Nanobody variants against a Roseovarius ChrR-like cupin domain protein

The starting design is a nanobody (VHH) that sits against a ChrR-like cupin domain-containing protein from Roseovarius, mainly through CDR3.

Target sequence: MSDPFQPTRGVTTLDRPASGTAYLNQSSVDWQETGTTGFETKPLYQSASGEMTMLMKIAPGAVSEAHAHDTVEEIYVLEGSFFDDENSYEAGDLIIRAPGAVHTAGSKSGALVLLKFSPA

Starting nanobody: EVQLVESGGGLVQPGRSLTLSCAASGFTFEDSTTGWYRQAPGKQRELVAAIYRGSTYYADSVKGRFTISRDNAKNSIYLQMNSLRPEDTALYYCARIWEYGGIYVAFYWGQGTQVTVSS

Predicted complex (target, then binder):
């Protein structure tokens, strides 16, 4: 009989629980490289429907390439500041990006943000 | 359920070659990004290579030496590792990867296959 509290093989993040509440502490999740210099992430949650939640750490002076996606992107600034092509944002700011919005992202002094992506 | 099973690891001498394989199931393989990460003792897990259809990504440390490929009929990806060096020693993981504007995020991992490069 398998232990009901053992994680599913191949899964390192939360999934949508079938009932009740699922929980993790982000400190138990390691930072992983993203393939873009100065951007590291902690994936926290993904659902079968395509919802995703992650932390993103942006090093001082880092800037991403321009990109767009077909999901709604929510960004909450936890620490520091970051900028895109339109604005500079600080801790406490919530940013919502419509599907298809083309943007870069970067930080002069470094930032920690919470990202959520949702199907449109 | 998503499953990713790596194989092909082993002990090899520097300068030699090795091919890793990963069998995937539980998701729409041909419309997904998949790839390889590795973790050396005491280090963070790093992205090595990724593939989505005909598009590939390689970490700078492996460009020109490693080649990722996929076989949709077998739901498998492969990592051809040539000119292996001691610093390539690591546990290699197959992953299902979400790609977002050149940013790769792995939410699903295999169990890993050990590659050891030493004299």
């Amino acid at each position: 009989m398998s232990d009901p509290f053992q994680p599913t093989r191949g899964v390192t993040t939360l999934d949508r629980p079938a009932s009740g509440t699922a929980y993790l502490n982000q400190s138990s999740v390691d930072w992983q490289e993203t393939g873009t210099t100065g951007f590291e992430t902690k994936p926290l949650y993904q659902s079968a429907s395509g919802e995703m939640t992650m932390l993103m750490k942006i090093a001082p002076g880092a800037v991403s390439e321009a990109h767009a996606h077909d999901t709604v992107e929510e960004i909450y600034v936890l620490e520091g500041s970051f900028f895109d092509d339109e604005n500079s944002y600080e801790a406490g700011d919530l940013i919502i990006r419509a599907p298809g919005a083309v943007h870069t992202a970067g930080s002069k002094s470094g930032a920690l943000v919470l990202l959520k992506f949702s199907p449109a | 359920e998503v499953q990713l099973v790596e194989s092909g690891g082993g002990l090899v001498q520097p300068g030699r070659s090795l091919t890793l394989s990963c069998a995937a199931s539980g998701f729409t393989f041909e419309d997904s990004t998949t790839g390889w990460y590795r973790q050396a003792p005491g280090k963070q897990r790093e992205l090595v290579a990724a593939i989505y259809r005909g598009s590939t990504y390689y970490a700078d440390s492996v460009k020109g030496r490693f080649t990722i490929s996929r076989d949709n009929a077998k739901n498998s990806i492969y990592l051809q590792m040539n000119s292996l060096r001691p610093e390539d020693t690591a546990l290699y993981y197959c992953a299902r990867i979400w790609e977002y504007g050149g940013i790769y995020v792995a939410f699903y991992w295999g169990q890993g296959t050990q590659v050891t490069v030493s004299s």

Numbering runs sequentially along each chain, not by an antibody scheme. Binder W98, I103, V105 and F107 cover a largely hydrophobic strand surface that includes target F39, P43, M52, M54, M56 and F117, while binder Y100 reaches target H67, H69 and E73. The backbone of binder Y104, A106 and W109 hydrogen-bonds to target loops at T34, Q32 and G10, respectively.

All structures and binding effects here are computed, and none has been checked by experiment. Each round mutates the baseline, meaning the best nanobody so far.

1. W98V/Y104E changes a tryptophan lying against target M52, M54 and F117 and a tyrosine resting on target T34. Predicted affinity is lower, and the model finds no reliable placement for the variant. Lost hydrophobic bulk or the added charge could be responsible.

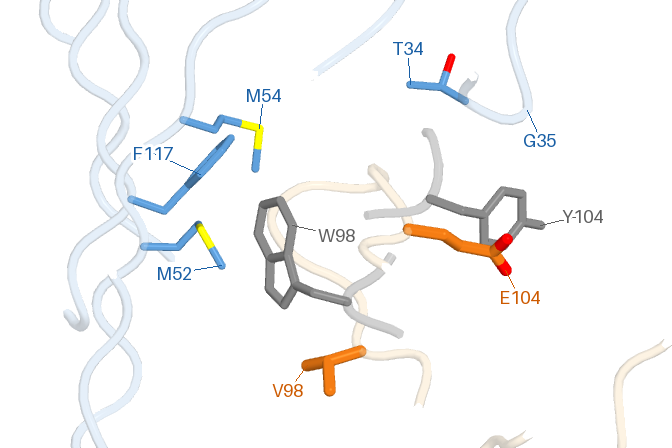
W98V/Y104E near target T34, M52, M54 and F117, with old side chains gray, new ones orange and target residues blue. Each close-up shows one of several predicted models, with close polar atoms joined by dashes; the text follows the consensus of the predictions, so the two can differ.

2. W98I/Y100L replaces the same tryptophan along with Y100, which hydrogen-bonds to target H67 and E73. Predicted binding is reduced. I98 reaches only target M52, and L100 touches target H69 and F117 without the hydrogen bonds. Binder F107 and Y57 also lose contacts, suggesting a generally looser fit.

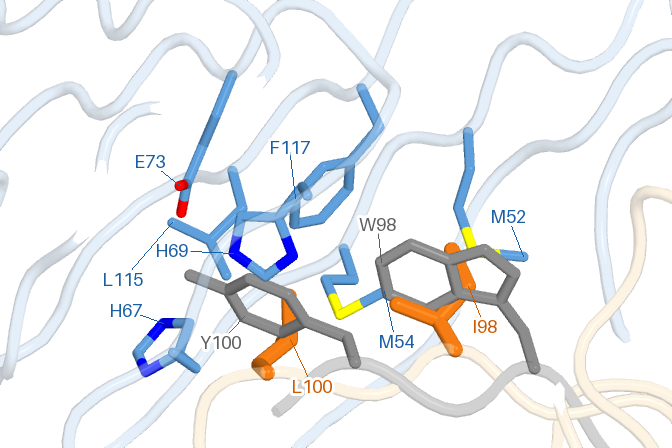
W98I/Y100L beside target M52, M54, H67, H69, E73 and F117.

3. W98K/G101K puts lysines in place of the tryptophan on the target's methionines and a glycine that grazes target H67. Predicted affinity is much lower. No dependable pose emerges, though one possibility is that the loop has little room for a side chain at 101.

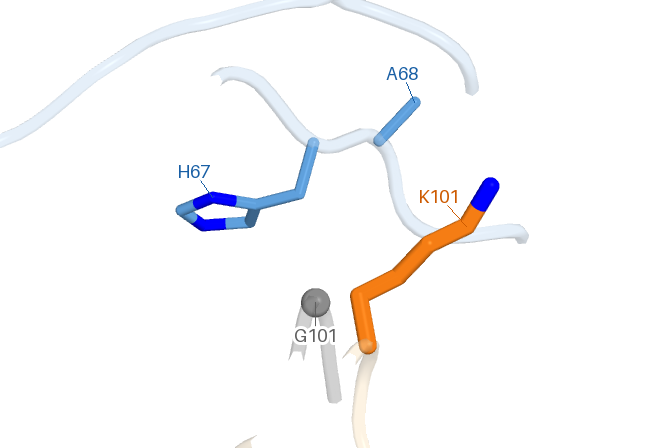
G101K next to target H67 and A68.

4. In Y104R/Y108L, the first tyrosine pairs backbones with target T34, and the second touches target V11 and hydrogen-bonds to target Q46. The result is reduced predicted binding. R104 keeps the backbone bond but no longer rests against T34, L108 finds no lasting partner, and binder Q44 loses its hydrogen bond to target W31. The losses seem to go uncompensated.

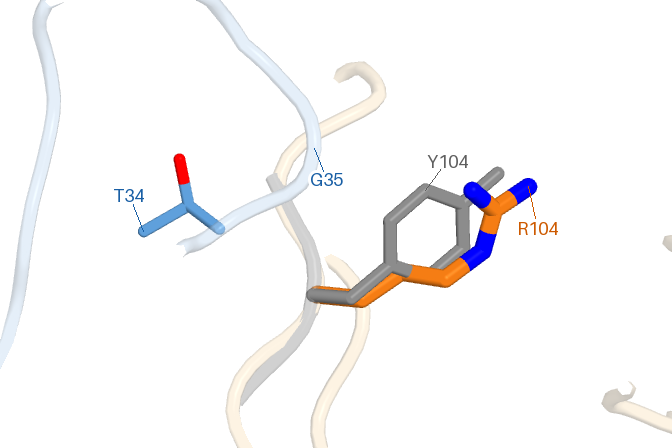
Y104R alongside target T34 and G35.

5. G101D/V105L alters the glycine near target H67 and a valine nestled among target T41, P43 and M54. Predicted binding is sharply reduced, and the complex cannot be modeled with confidence. Both mutations add bulk, so crowding is plausible.

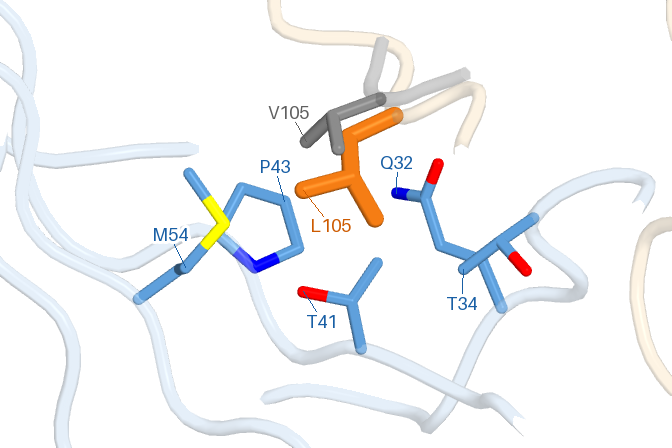
V105L overlaid on the baseline pose, with target T41, P43 and M54.

6. W98R/Y100R swaps the aromatics that both touch target F117 for arginines. Predicted affinity comes out far lower. With no trustworthy pose, contacts cannot explain this, but trading both rings for closely spaced positive charges may be costly.

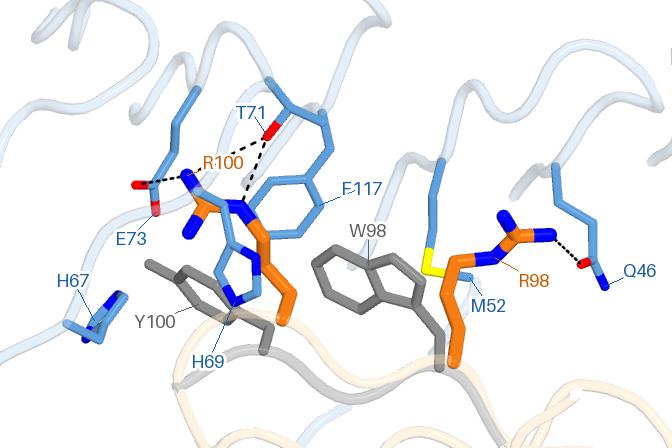
W98R/Y100R with target M52, H67, H69, E73 and F117.

7. Y100Q/F107H changes the tyrosine bonded to target H67 and E73 and a phenylalanine contacting target T13, P43, Y45, Q46, M52 and M54. Predicted binding is essentially unchanged, so the starting design remains the baseline. The nanobody shifts, with Q100 hydrogen-bonding to target D70, H107 to target Q46, and the L47 backbone to target E33. These bonds may offset the lost hydrophobic contact.

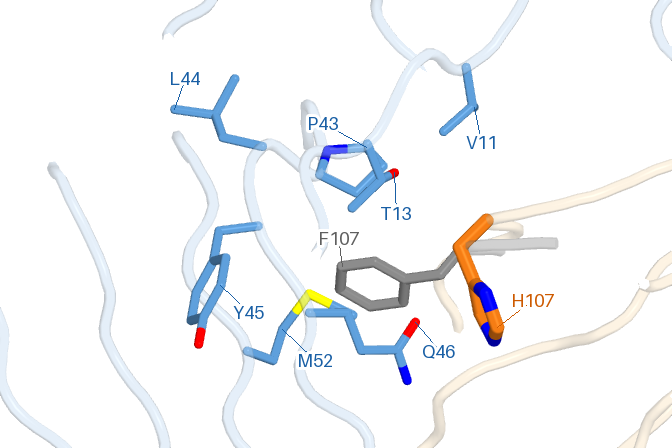
F107H among target T13, P43, Y45, Q46 and M52.

8. W98D/G101K places an acid where tryptophan meets target M52, M54 and F117, and a lysine at the glycine by target H67. Predicted binding is greatly reduced, with no convincing pose. A carboxylate against nonpolar surface and a long side chain at 101 are both possible causes.

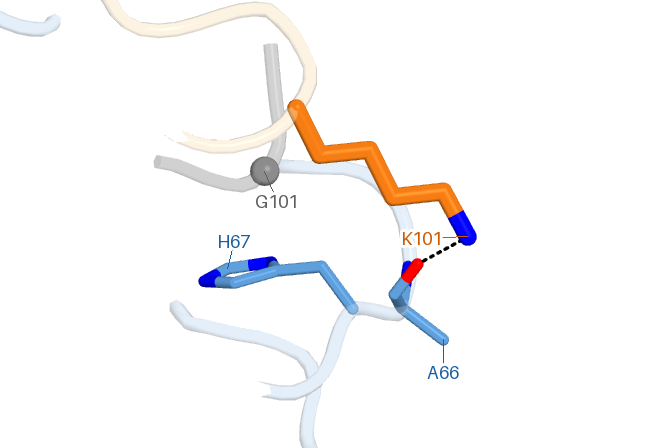
G101K beside target A66 and H67.

9. Y100R/F107I revisits the tyrosine at target H67 and E73 and the phenylalanine spanning target P43, Y45 and their neighbors. Predicted affinity is higher, and this becomes the baseline. R100 forms a salt bridge with target D70, while I107 touches only target Q46. The charge pair may outweigh the lost contacts, but neither mutation is tested alone.

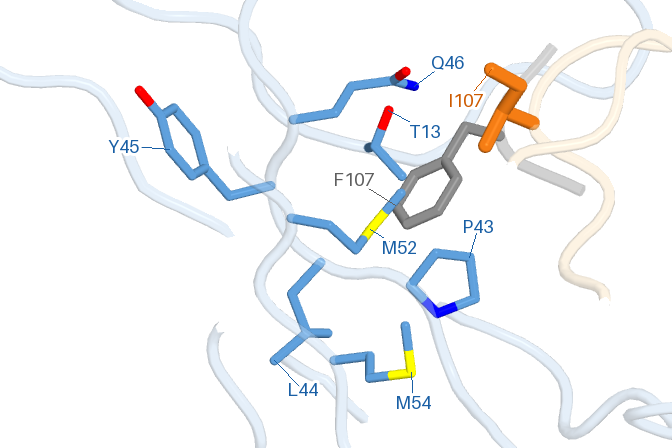
F107I facing target P43, Y45, Q46, M52 and M54.

10. Y104W/A106D changes residues whose backbones hydrogen-bond to target T34 and Q32, respectively. Predicted affinity is much lower than the new baseline's, and the binding geometry is uncertain. A larger ring or a charge may disturb the close approach those bonds need.

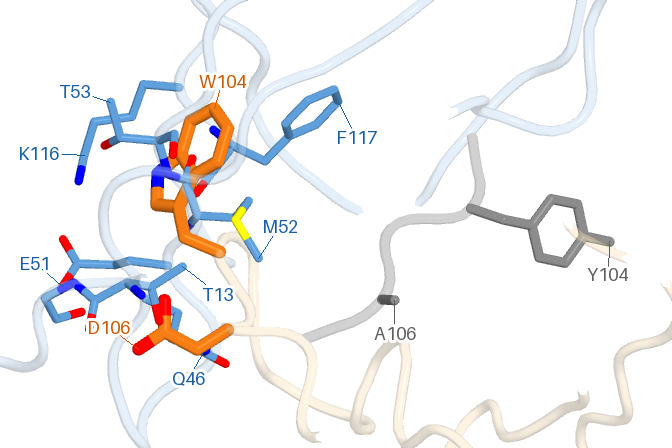
Y104W/A106D superimposed on the baseline pose, with target T13, L14, Q46, M52 and F117.

11. W98R/I103M replaces the tryptophan over target M52, M54 and F117 and an isoleucine touching target T34 and M56. Predicted binding is strongly reduced. The model settles on no clear arrangement; perhaps flexible methionine anchors the loop poorly when the tryptophan is also gone.

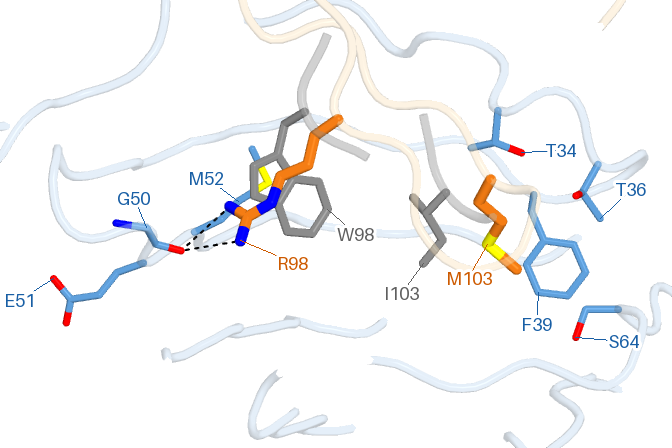
W98R/I103M near target T34, T36, F39, M52 and S64.

12. R100Y/I103F reverts the arginine paired with target D70 and puts a ring where isoleucine meets target T34 and M56. Predicted binding is improved, and both mutations carry forward. F103 contacts target T34, T36, F39, M56 and S64, while Y100 lies against target H69 and F117 and hydrogen-bonds to target E73. Better filling of the site around 103 probably helps, though the restored tyrosine may share the credit.

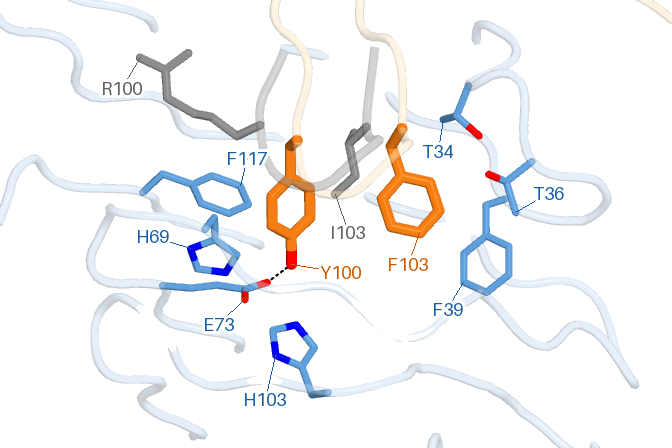
R100Y/I103F with target T34, T36, F39, H69, E73 and F117.

13. G101Q/F103N brings amides to the glycine near target H67 and the phenylalanine against target F39 and M56. Predicted affinity is far lower, and no reliable complex results. Asparagine likely fills the phenylalanine's site poorly, and losing the glycine may also matter.

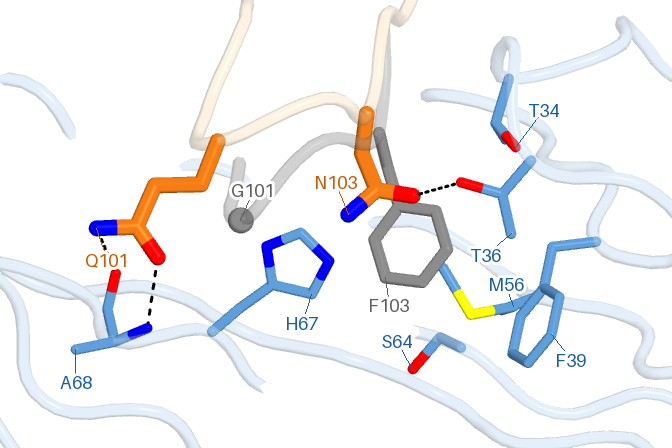
G101Q/F103N beside target T34, F39, M56, S64 and H67.

14. V105P/A106L mutates the valine on target T41, P43 and M54 and the alanine bonded to target Q32. This leaves predicted binding greatly reduced and the pose unresolved. Proline restricts the backbone and leucine adds bulk, either of which could distort this stretch.

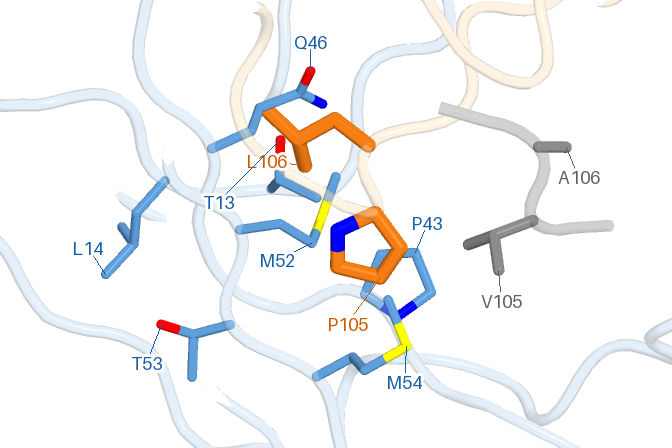
V105P/A106L laid over the baseline pose, with target P43, Q46, M52 and M54.

15. Y100D/Y108S replaces one tyrosine contacting target H69, E73 and F117 and another touching target V11. Predicted affinity is lower. D100 hydrogen-bonds to target H69 but loses the other partners, and S108 only brushes target G10. Lost aromatic surface may contribute, as may repulsion from target D70 and E73.

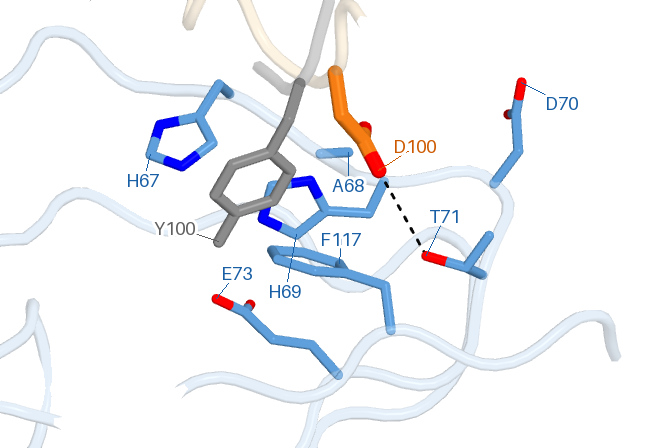
Y100D among target H67, H69, D70, E73 and F117.

16. W98R/Y108L changes the tryptophan on target M52, M54 and F117 and the tyrosine on target V11. Predicted binding is improved, making this the baseline. R98 has no persistent target contact, L108 rests on target G10, and Y100 loses its contact with target H69 and hydrogen bond to target E73. In the binder framework, R45 gains a salt bridge to target D30, and Q44 trades its hydrogen bond to target W31 for packing against W31 and E40. Both mutations appeared in losing pairs earlier, so the benefit seems to depend on context, possibly through these framework contacts.

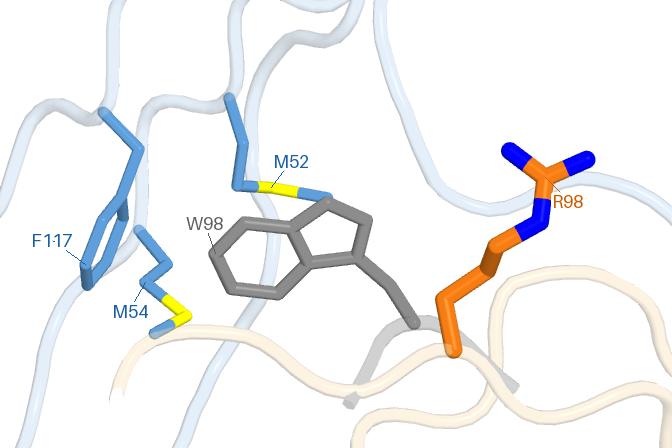
W98R opposite target M52, M54 and F117.

17. G101R/G102L adds side chains to glycines that lightly touch the target, G101 at H67, H69 and F117, and G102 at T36 and H67. Predicted affinity is much lower, with no well-defined pose. The loop may need glycine's small size or backbone freedom here.

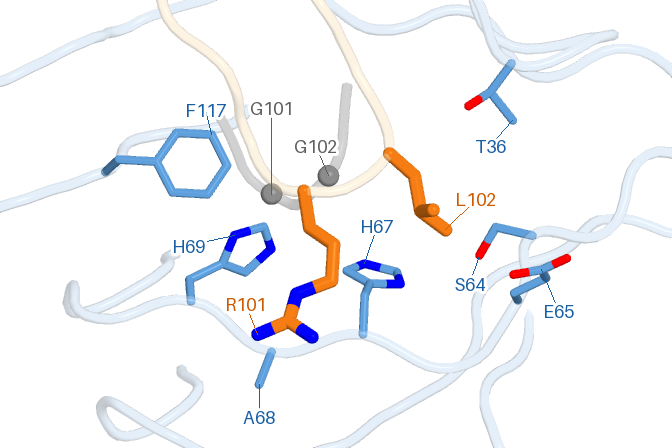
G101R/G102L near target T36, S64, H67, H69 and F117.

The best design overall comes from round 16. It carries W98R/I103F/F107I/Y108L relative to the start, with much higher predicted affinity and a confidently modeled interface.

Final nanobody: EVQLVESGGGLVQPGRSLTLSCAASGFTFEDSTTGWYRQAPGKQRELVAAIYRGSTYYADSVKGRFTISRDNAKNSIYLQMNSLRPEDTALYYCARIREYGGFYVAILWGQGTQVTVSS

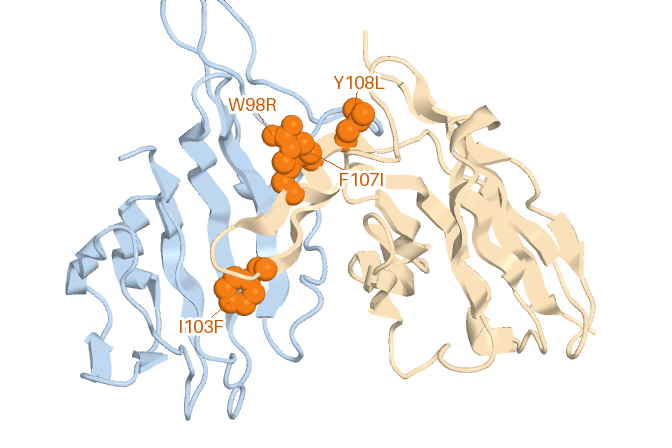
The final complex, with the target pale blue, the binder pale orange and side chains that differ from the start as orange spheres.

Against this target, the predictions favor a hydrophobic CDR3 core: phenylalanine at binder 103 against target F39 and M56, and valine at 105 against target T41, P43 and M54. Backbone hydrogen bonds from binder Y104, A106 and W109 hold this stretch to the target's loops, while framework residues 44 to 47 engage the target segment from D30 to E33.

Other binder positions allow more choice. Position 100 suits tyrosine near target F117 or, in the right combination, arginine reaching target D70. Aliphatic residues can serve at 107 and 108, and replacing W98 is favored only as arginine paired with L108 in the F103/I107 background.

The predictions argue against replacing G101 or G102, putting acids at 98, 100, 104 or 106, placing a small polar residue at 103, or adding bulk or proline at 105 and 106. Because mutations come in pairs throughout, each single-position preference is an inference.